# Mutating a minibinder against a helical face of FlbT

The binding site on FlbT, a probable flagellum biosynthesis repressor from Hyphomicrobiales, mixes nonpolar side chains with hydroxyl, amide and charged groups. A binder has to cover the nonpolar surface without stranding those polar groups away from water or a partner. All structures and binding outcomes here are predicted by computation, with no experimental measurement behind them.

Target sequence: MAGTFKIFLKANERFFINGAVFRVDRKVSIELLNDVDFLLESHVLQAEDATTPLRQLYFIVQVMVISPKDRDTVTPHFRESLPTLLNTFDNQKVLSGLKHVDQMVGEERYYEALKTIRGLYDIEAEILAQRAEPVSVKQPVYEQLRNAS

Starting binder: NRFKRKQLNYLPLFLSFVYKIFVKIKKEEVEEEGEVTEETLEEIKEEAEELVNKIQRKTLKALGISSSQ

Structure prediction before any mutation:
């Protein structure tokens, strides 16, 4: 899909795009005609609500969208966090989603990374409700490649 | 259990990130309006600690882990 997005904003709603913050004074629709990262205020996660492992990862990636000037500072934290999370979960859908998130962040496709993480929330909630799911201690291939650099 | 222990390993990493990025962003906001005093920096750090402690409490509660203080 060729980076065209229609964004629907309520009156006084903010959105974040390329380090700018916009507020609209009435209900509007905006069409983005090229592929850029953005974040709607309705999808902003407050730090105090980052209370699960995947929401915590979401918050890290979110900072790279809201504050592009901080990406060089934040990227090392993301790279340190991702292997730990790959060792935390053994659910294959979560692991596959996390590997996709890693790919999207590496391609600087942060909106898609955030969307991917949100898509894992229901699975995470199910896993956390059981509390008995063991976590693999194996070092993933991704982690080995990073550590070998 | 092992899952819960692995979650606890990740949590300090995240909390350290939140502390650092919060302090960095708040310092930059204050610097745009004036000079960062030692008093203002301590206030920022105290706010960061309160946030981090709140996240920790809510995370442990969500995981069903007793808070060890």
């Amino acid at each position: 899909m060729a980076g065209t997005f229609k964004i629907f904003l309520k009156a006084n709603e903010r959105f974040f795009i390329n380090g700018a913050v916009f507020r609209v004074d009435r209900k509007v629709s905006i069409e983005l005609l090229n592929d850029v990262d953005f974040l709607l205020e309705s999808h902003v996660l407050q730090a105090e609500d980052a209370t699960t492992p995947l929401r915590q990862l979401y918050f890290i990636v979110q900072v790279m969208v809201i504050s592009p000037k901080d990406r060089d500072t934040v990227t090392p934290h993301f790279r340190e966090s991702l292997p730990t999370l790959l060792n935390t979960f053994d659910n294959q859908k979560v692991l596959s989603g996390l590997k996709h998130v890693d790919q999207m962040v590496g391609e600087e496709r942060y909106y898609e990374a955030l969307k991917t993480i949100r898509g894992l929330y229901d699975i995470e909630a199910e896993i956390l409700a059981q509390r008995a799911e063991p976590v693999s201690v194996k070092q993933p291939v991704y982690e080995q490649l990073r550590n070998a650099s | 259990n092992r899952f819960k222990r692995k979650q606890l390993n990740y949590l300090p990493l995240f909390l350290s990130f939140v502390y650092k990025i919060f302090v960095k962003i708040k310092k930059e906001e204050v610097e745009e309006e004036g000079e960062v005093t030692e008093e203002t920096l301590e206030e920022i750090k105290e706010e960061a600690e309160e946030l981090v402690n709140k996240i920790q409490r809510k995370t442990l509660k969500a995981l069903g882990i007793s808070s060890s203080q």

The 69-residue binder meets FlbT with two helices. Helix 1 runs from target Leu128 past Pro53 and Ile60 to Asp70, while helix 2 lies mainly along target Ala47 to Thr51. Each variant is made from the current lead, initially the starting binder, and compared with it.

## Variant 1: K4L/A62S

Binder Lys4, in helix 1, rests against target Arg131, and binder Ala62, in helix 2, grazes target Thr51. The variant scores about level with the current lead and is set aside. Leu4 only brushes target Glu133 and Val135, while Ser62 hydrogen-bonds to the backbone of target Thr51. That bond may merely replace one to water.

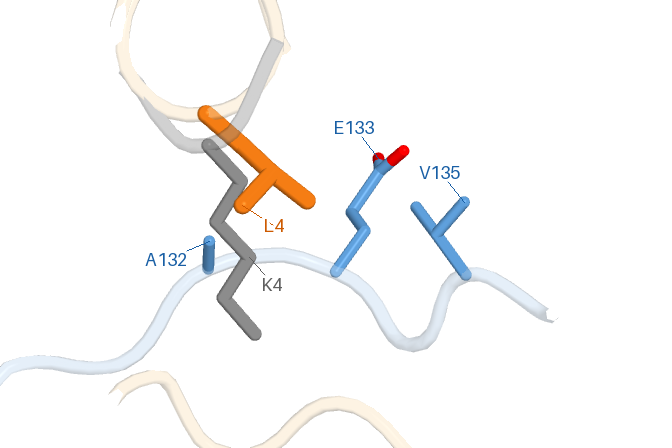
K4L near target Ala132, Glu133 and Val135, with the old binder laid onto the new pose, the old side chain gray, the new one orange and target residues blue. The close-ups each come from a single predicted structure, whose polar contacts are dashed; the description keeps to bonds found in a majority of the models.

## Variant 2: F17W/K20R

In binder helix 1, Phe17 sits among target Phe59, Ile60, Val63, Val74 and His77, and Lys20 skims that histidine. The modelled interaction gets weaker. Trp17 reaches the same partners, Arg20 has none, and binder Tyr10 and Ile21 lose target Pro53 and Asp70, respectively. The larger indole may displace the helix, though its effect is not isolated.

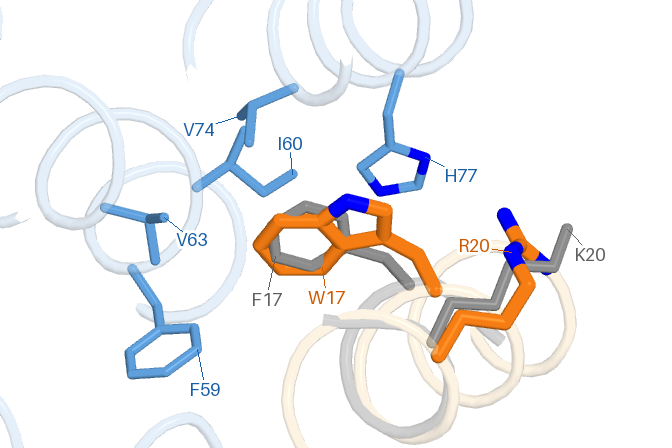
F17W/K20R with target Phe59, Ile60, Val63, Val74 and His77.

## Variant 3: Y10F/I55T

Binder Tyr10, in helix 1, contacts target Pro53, Gln56, Ser81, Thr84 and Leu85. Binder Ile55, in helix 2, meets target Ala47. This variant scores above the current lead, and both mutations carry forward. Phe10 keeps the same neighbours, while Thr55 adds packing and a backbone hydrogen bond at target Glu48. Elsewhere, binder Glu32 gains a salt bridge to target Lys69. Threonine plausibly suits the polar edge of the site, but neither mutation is tested alone.

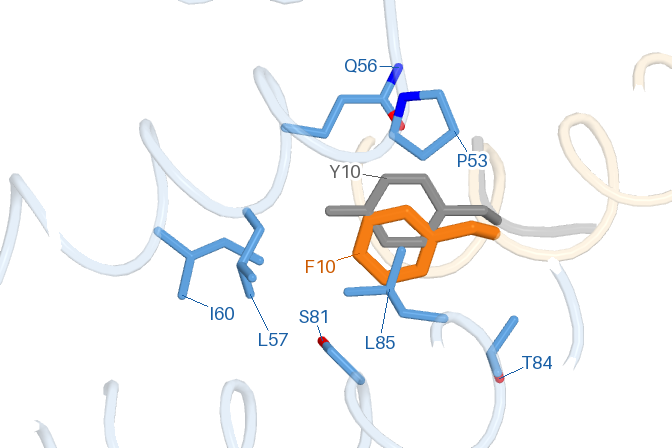
Y10F among target Pro53, Gln56, Ser81, Thr84 and Leu85, with the old binder laid onto the new pose.

## Variant 4: L11M/F17R

Binder Leu11 lightly touches target Gln56, and binder Phe17 covers the patch around target Ile60 and Val63. The variant scores far below the current lead. It cannot be placed reliably on FlbT, so its contacts are unknown. The likely cause is the cost of burying charged arginine among nonpolar side chains, although Met11 may contribute.

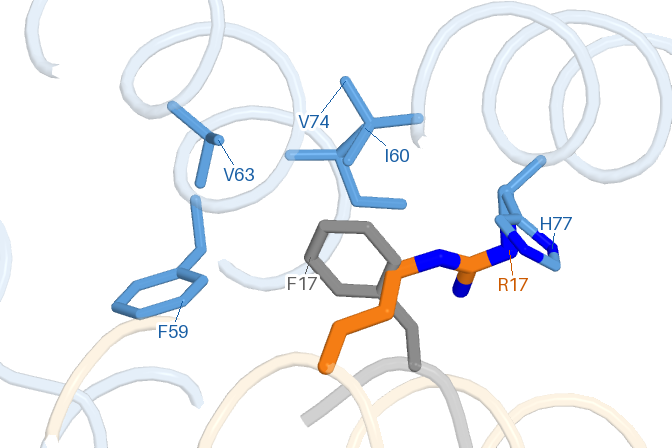
F17R with target Phe59, Ile60, Val63, Val74 and His77.

## Variant 5: F3I/K58V

Early in helix 1, binder Phe3 lies against target Thr88, Phe89, Ile127, Leu128 and Arg131. In helix 2, binder Lys58 touches target Glu48 and forms a salt bridge with Asp49. The modelled interaction hardly changes, so the current lead stays. Ile3 keeps all those partners except Arg131, and Val58 gives up the salt bridge. Neither the ring nor that charge pair appears essential.

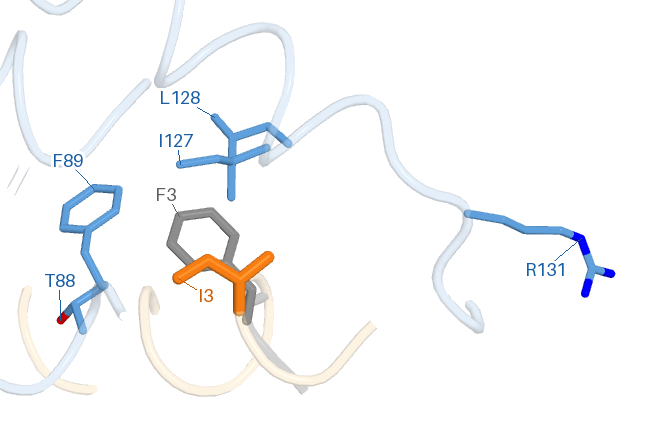
F3I beside target Thr88, Phe89, Ile127, Leu128 and Arg131.

## Variant 6: F14S/L63M

Midway along helix 1, binder Phe14 nestles against target Ala50, Gln56, Phe59 and Ile60. Binder Leu63 just reaches target Leu128. With these mutations the modelled interaction becomes much weaker, and no dependable bound arrangement emerges. Small, polar serine probably leaves the central nonpolar surface uncovered, which seems a likelier cause than the peripheral methionine.

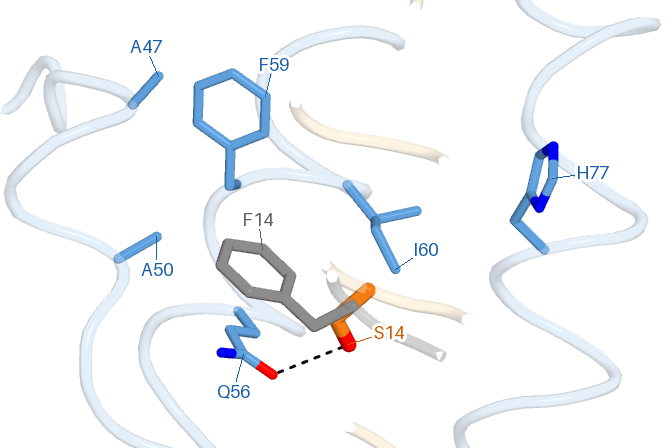
F14S with target Ala50, Gln56, Phe59 and Ile60.

## Variant 7: Q7A/K58R/A62T

Binder Gln7 touches target Pro53, binder Lys58 engages target Glu48 and Asp49, and binder Ala62 rests on target Thr51. The modelled interaction gets stronger, making this the current lead. Ala7 and Arg58 preserve the old contacts, while Thr62 adds a hydrogen bond to target Thr51. Binder Phe3 now reaches target Pro53, and binder Thr59 hydrogen-bonds to target Gln56. A closer fit around this target loop may explain the gain, which belongs to the mutations as a group.

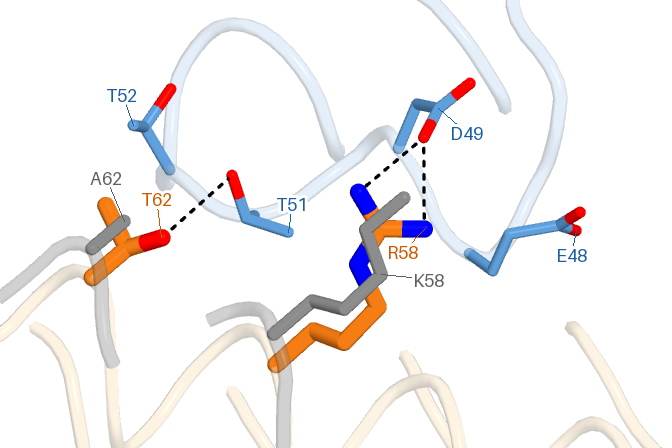
K58R/A62T along target Glu48, Asp49, Thr51 and Thr52.

## Variant 8: K4L/F10Y

Binder Lys4 now lacks a stable partner, and binder Phe10 lies between target Pro53, Gln56 and the helix bearing Ser81. The variant roughly ties with the current lead and is not kept. Leu4 grazes target Leu128 and Glu133. Tyr10 adds a hydrogen bond to target Ser81, while binder Thr59 loses its own. The ring's packing seems to matter more than the hydroxyl.

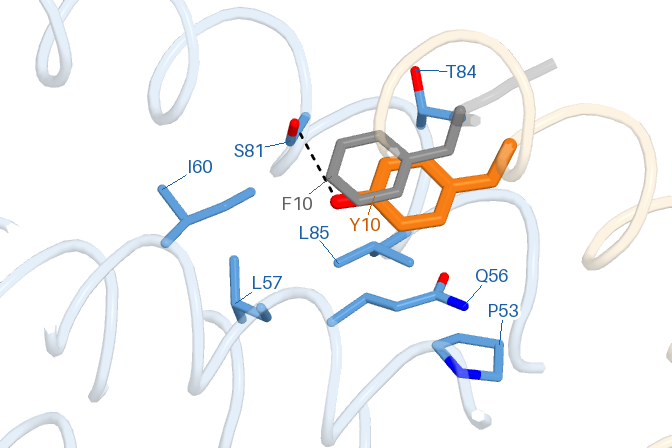
F10Y among target Pro53, Gln56, Ser81, Thr84 and Leu85.

## Variant 9: L11K/K24H/Q69T

Binder Leu11 skims target Gln56, and the binder's terminal Gln69 has no lasting contact. Binder Lys24, in helix 1, forms a salt bridge with target Asp70 and touches Thr73. This combination scores below the current lead. His24 retains only a hydrogen bond to target Asp70, Lys11 remains marginal, and Thr69 stays free. Losing the charge pair is a plausible cause, as is placing lysine beside the binder's aromatic face.

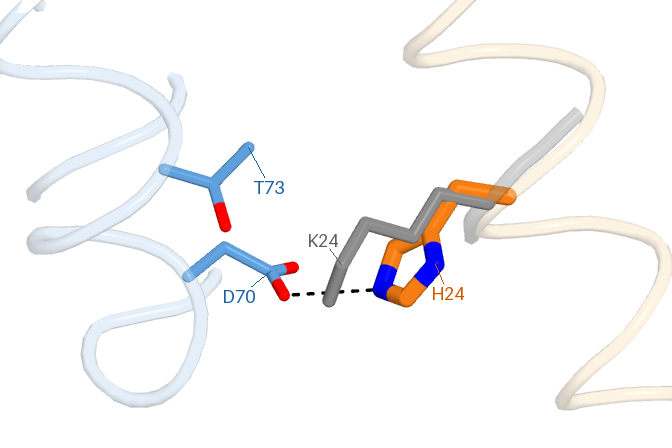
K24H opposite target Asp70 and Thr73.

## Variant 10: K6A/K20E

In helix 1, binder Lys6 hydrogen-bonds to the backbone of target Asn87 and leans on Thr88, while binder Lys20 brushes target His77. The modelled interaction holds steady, and the current lead remains. Ala6 keeps only the Thr88 contact, and Glu20 packs against and hydrogen-bonds to the histidine. A loss and a gain may cancel, or both may be small.

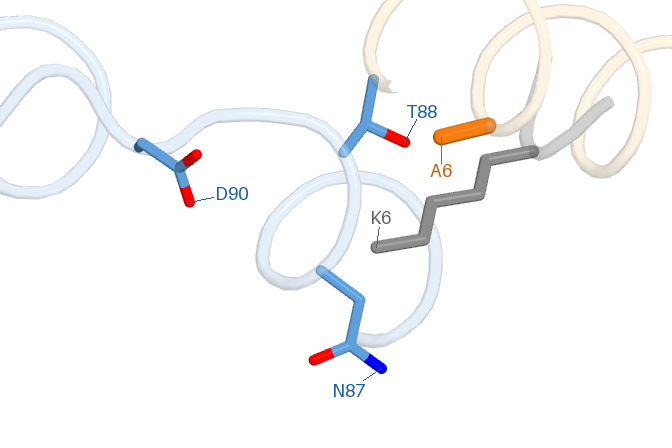
K6A near target Asn87, Thr88 and Asp90.

## Variant 11: N9E/L60F/I65L

Binder Asn9 lightly meets target Thr84, while binder Leu60, in helix 2, and Ile65, in the tail, have no consistent partners. The result is on a par with the current lead and is not adopted. None of the new side chains holds a target contact, which probably explains the tolerance.

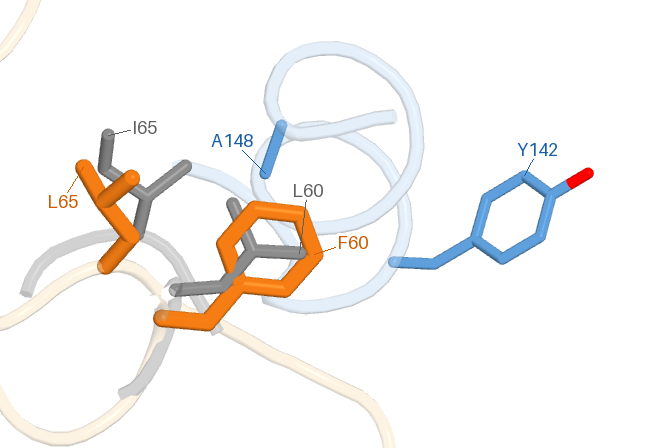
L60F/I65L with target Tyr142 and Ala148.

## Variant 12: E28A/T59V/S67H

Binder Glu28 pairs with target Lys69 but also lies near the like-charged target Asp70. Binder Thr59 touches target Thr51 and hydrogen-bonds to Gln56, and binder Ser67 is free. No clear change in the modelled interaction follows, so nothing carries forward. Ala28 and His67 make no stable contact, and Val59 keeps the packing without the bond. Removing the glutamate may remove attraction and repulsion in similar measure.

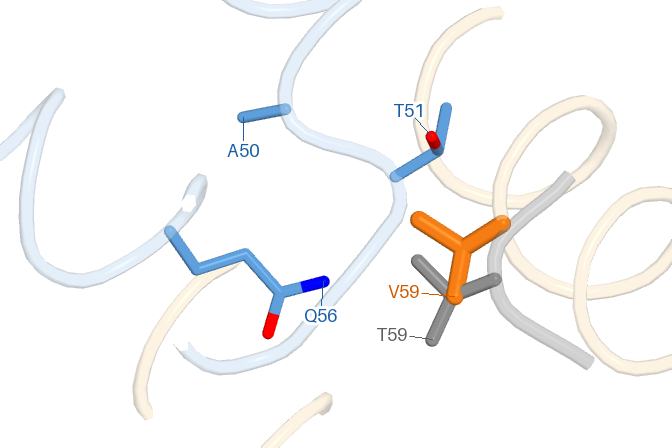
T59V beside target Ala50, Thr51 and Gln56.

## Variant 13: K6R/I25M

Binder Lys6 contacts target Asn87 and Thr88, and binder Ile25 just reaches target Asp70. The variant scores alongside the current lead without replacing it. Arg6 adds a salt bridge to target Asp90, and Met25 grazes target Val63, Ser67 and Asp70. At the rim, the new charge pair may do little more than repay the cost of shedding water.

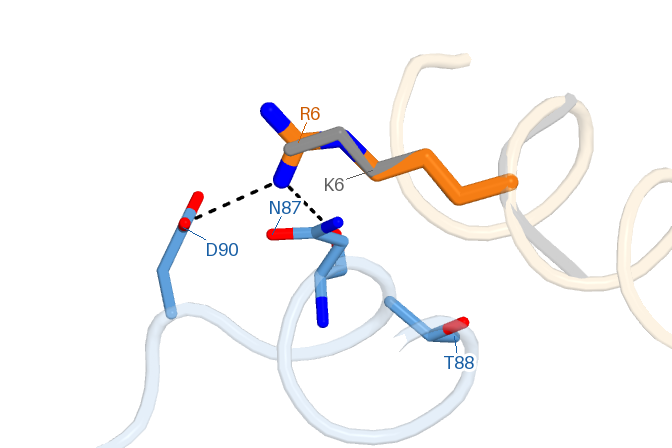
K6R near target Asn87, Thr88 and Asp90.

## Variant 14: N1G/K6R/F14L

Binder Asn1 skims target Arg131, binder Lys6 meets target Asn87 and Thr88, and binder Phe14 spans target Ala50, Gln56, Phe59 and Ile60. Here the modelled interaction weakens. Gly1 is marginal and Arg6 again pairs with target Asp90, but Leu14 keeps only target Gln56. Since K6R is tolerated in variant 13, lost packing at binder position 14 is the likely cause. Leucine is hydrophobic but apparently lacks the ring's reach.

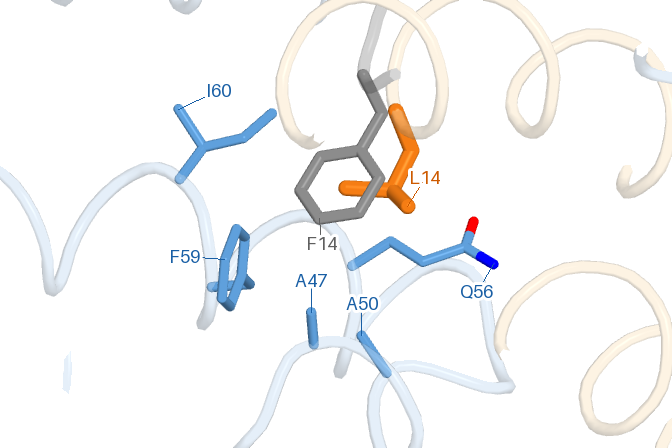
F14L with target Ala47, Ala50, Gln56, Phe59 and Ile60.

## Variant 15: F10Y/S67P

Binder Phe10 occupies its site beside target Pro53 and Ser81, while binder Ser67, in the tail, has no settled contact. The modelled interaction is essentially unchanged, and the current lead stands. Tyr10 again hydrogen-bonds to target Ser81, and Pro67 brushes target Val137. This repeat hints that I55T matters more than Y10F in variant 3, although the surrounding sequence differs.

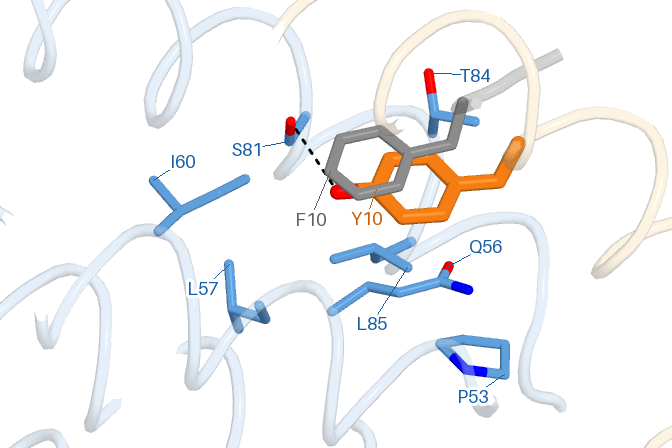
F10Y with target Pro53, Gln56, Ser81, Thr84 and Leu85.

## Variant 16: F17I/L51Y

Binder Phe17 contacts target Phe59, Ile60, Val63, Val74 and His77, and binder Leu51, in helix 2, lies on target Ala47 and Glu48. The pair scores below the current lead. Ile17 retains only target Ile60 and His77, while Tyr51 adds a hydrogen bond to target Glu48. The shorter, branched isoleucine probably underfills the patch by more than that bond can offset.

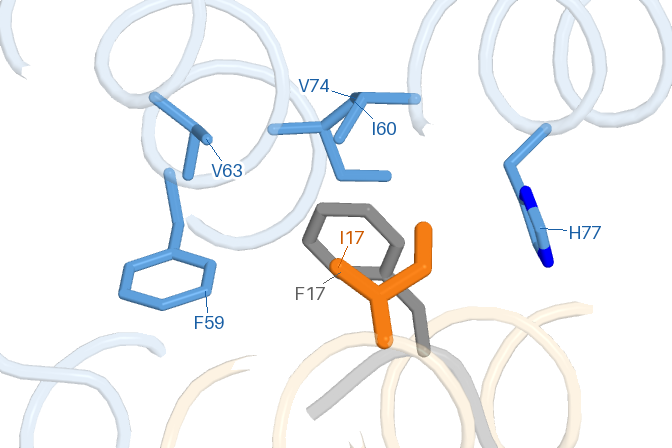
F17I with target Phe59, Ile60, Val63, Val74 and His77.

## Variant 17: V18W/L51F

Binder Val18, in helix 1, touches target Ala47 and Phe59, and binder Leu51 touches target Ala47 and Glu48. A weaker modelled interaction results. Trp18 keeps valine's partners, but Phe51 loses hold of the target, and binder Thr55 no longer packs against target Glu48. Two enlarged side chains near the same spot may crowd helix 2 away.

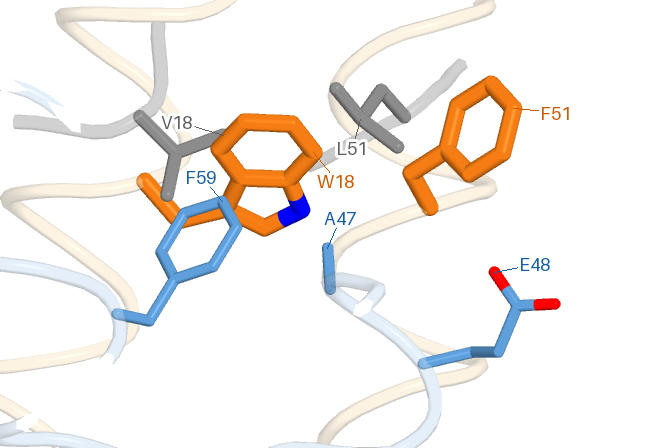
V18W/L51F around target Ala47, Glu48 and Phe59.

## The resulting design

The best design is variant 7, which carries Q7A/Y10F/I55T/K58R/A62T. It scores far above the starting binder, and its interface is predicted with confidence.

Final sequence: NRFKRKALNFLPLFLSFVYKIFVKIKKEEVEEEGEVTEETLEEIKEEAEELVNKTQRRTLKTLGISSSQ

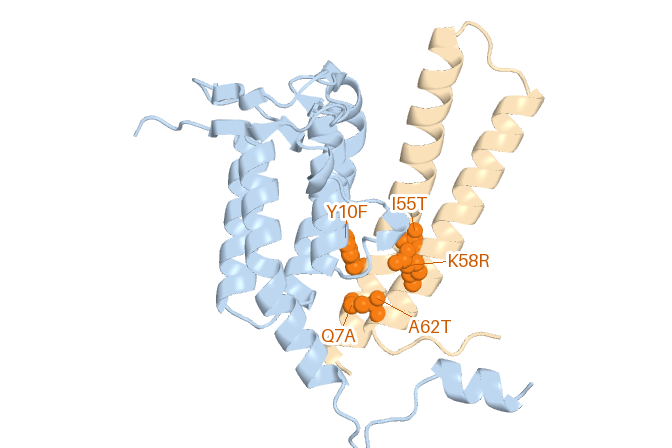
The whole final complex, with the target pale blue, the binder pale orange and side chains that differ from the start as orange spheres.

## What FlbT wants from a binder

The predictions favor phenylalanine at binder positions 14 and 17, over the nonpolar surface around target Phe59 and Ile60. Every variant that replaces either scores lower, though each also carries other mutations. Farther along this face, binder position 10 accepts phenylalanine or tyrosine, and position 3 accepts phenylalanine or isoleucine.

Around that core, the predictions favor binder Thr55, Arg58 and Thr62 along target Glu48 to Thr51, together with binder Ala7 against target Pro53. These residues are supported in groups rather than singly. Binder Lys24 opposite target Asp70 also appears worth keeping. Extra hydrogen bonds or salt bridges do not by themselves ensure stronger predicted binding, and changes to the tail show no benefit.

The predictions argue against smaller side chains at binder position 14, against charged, smaller or bulkier ones at position 17, and against large aromatics at positions 18 and 51 together.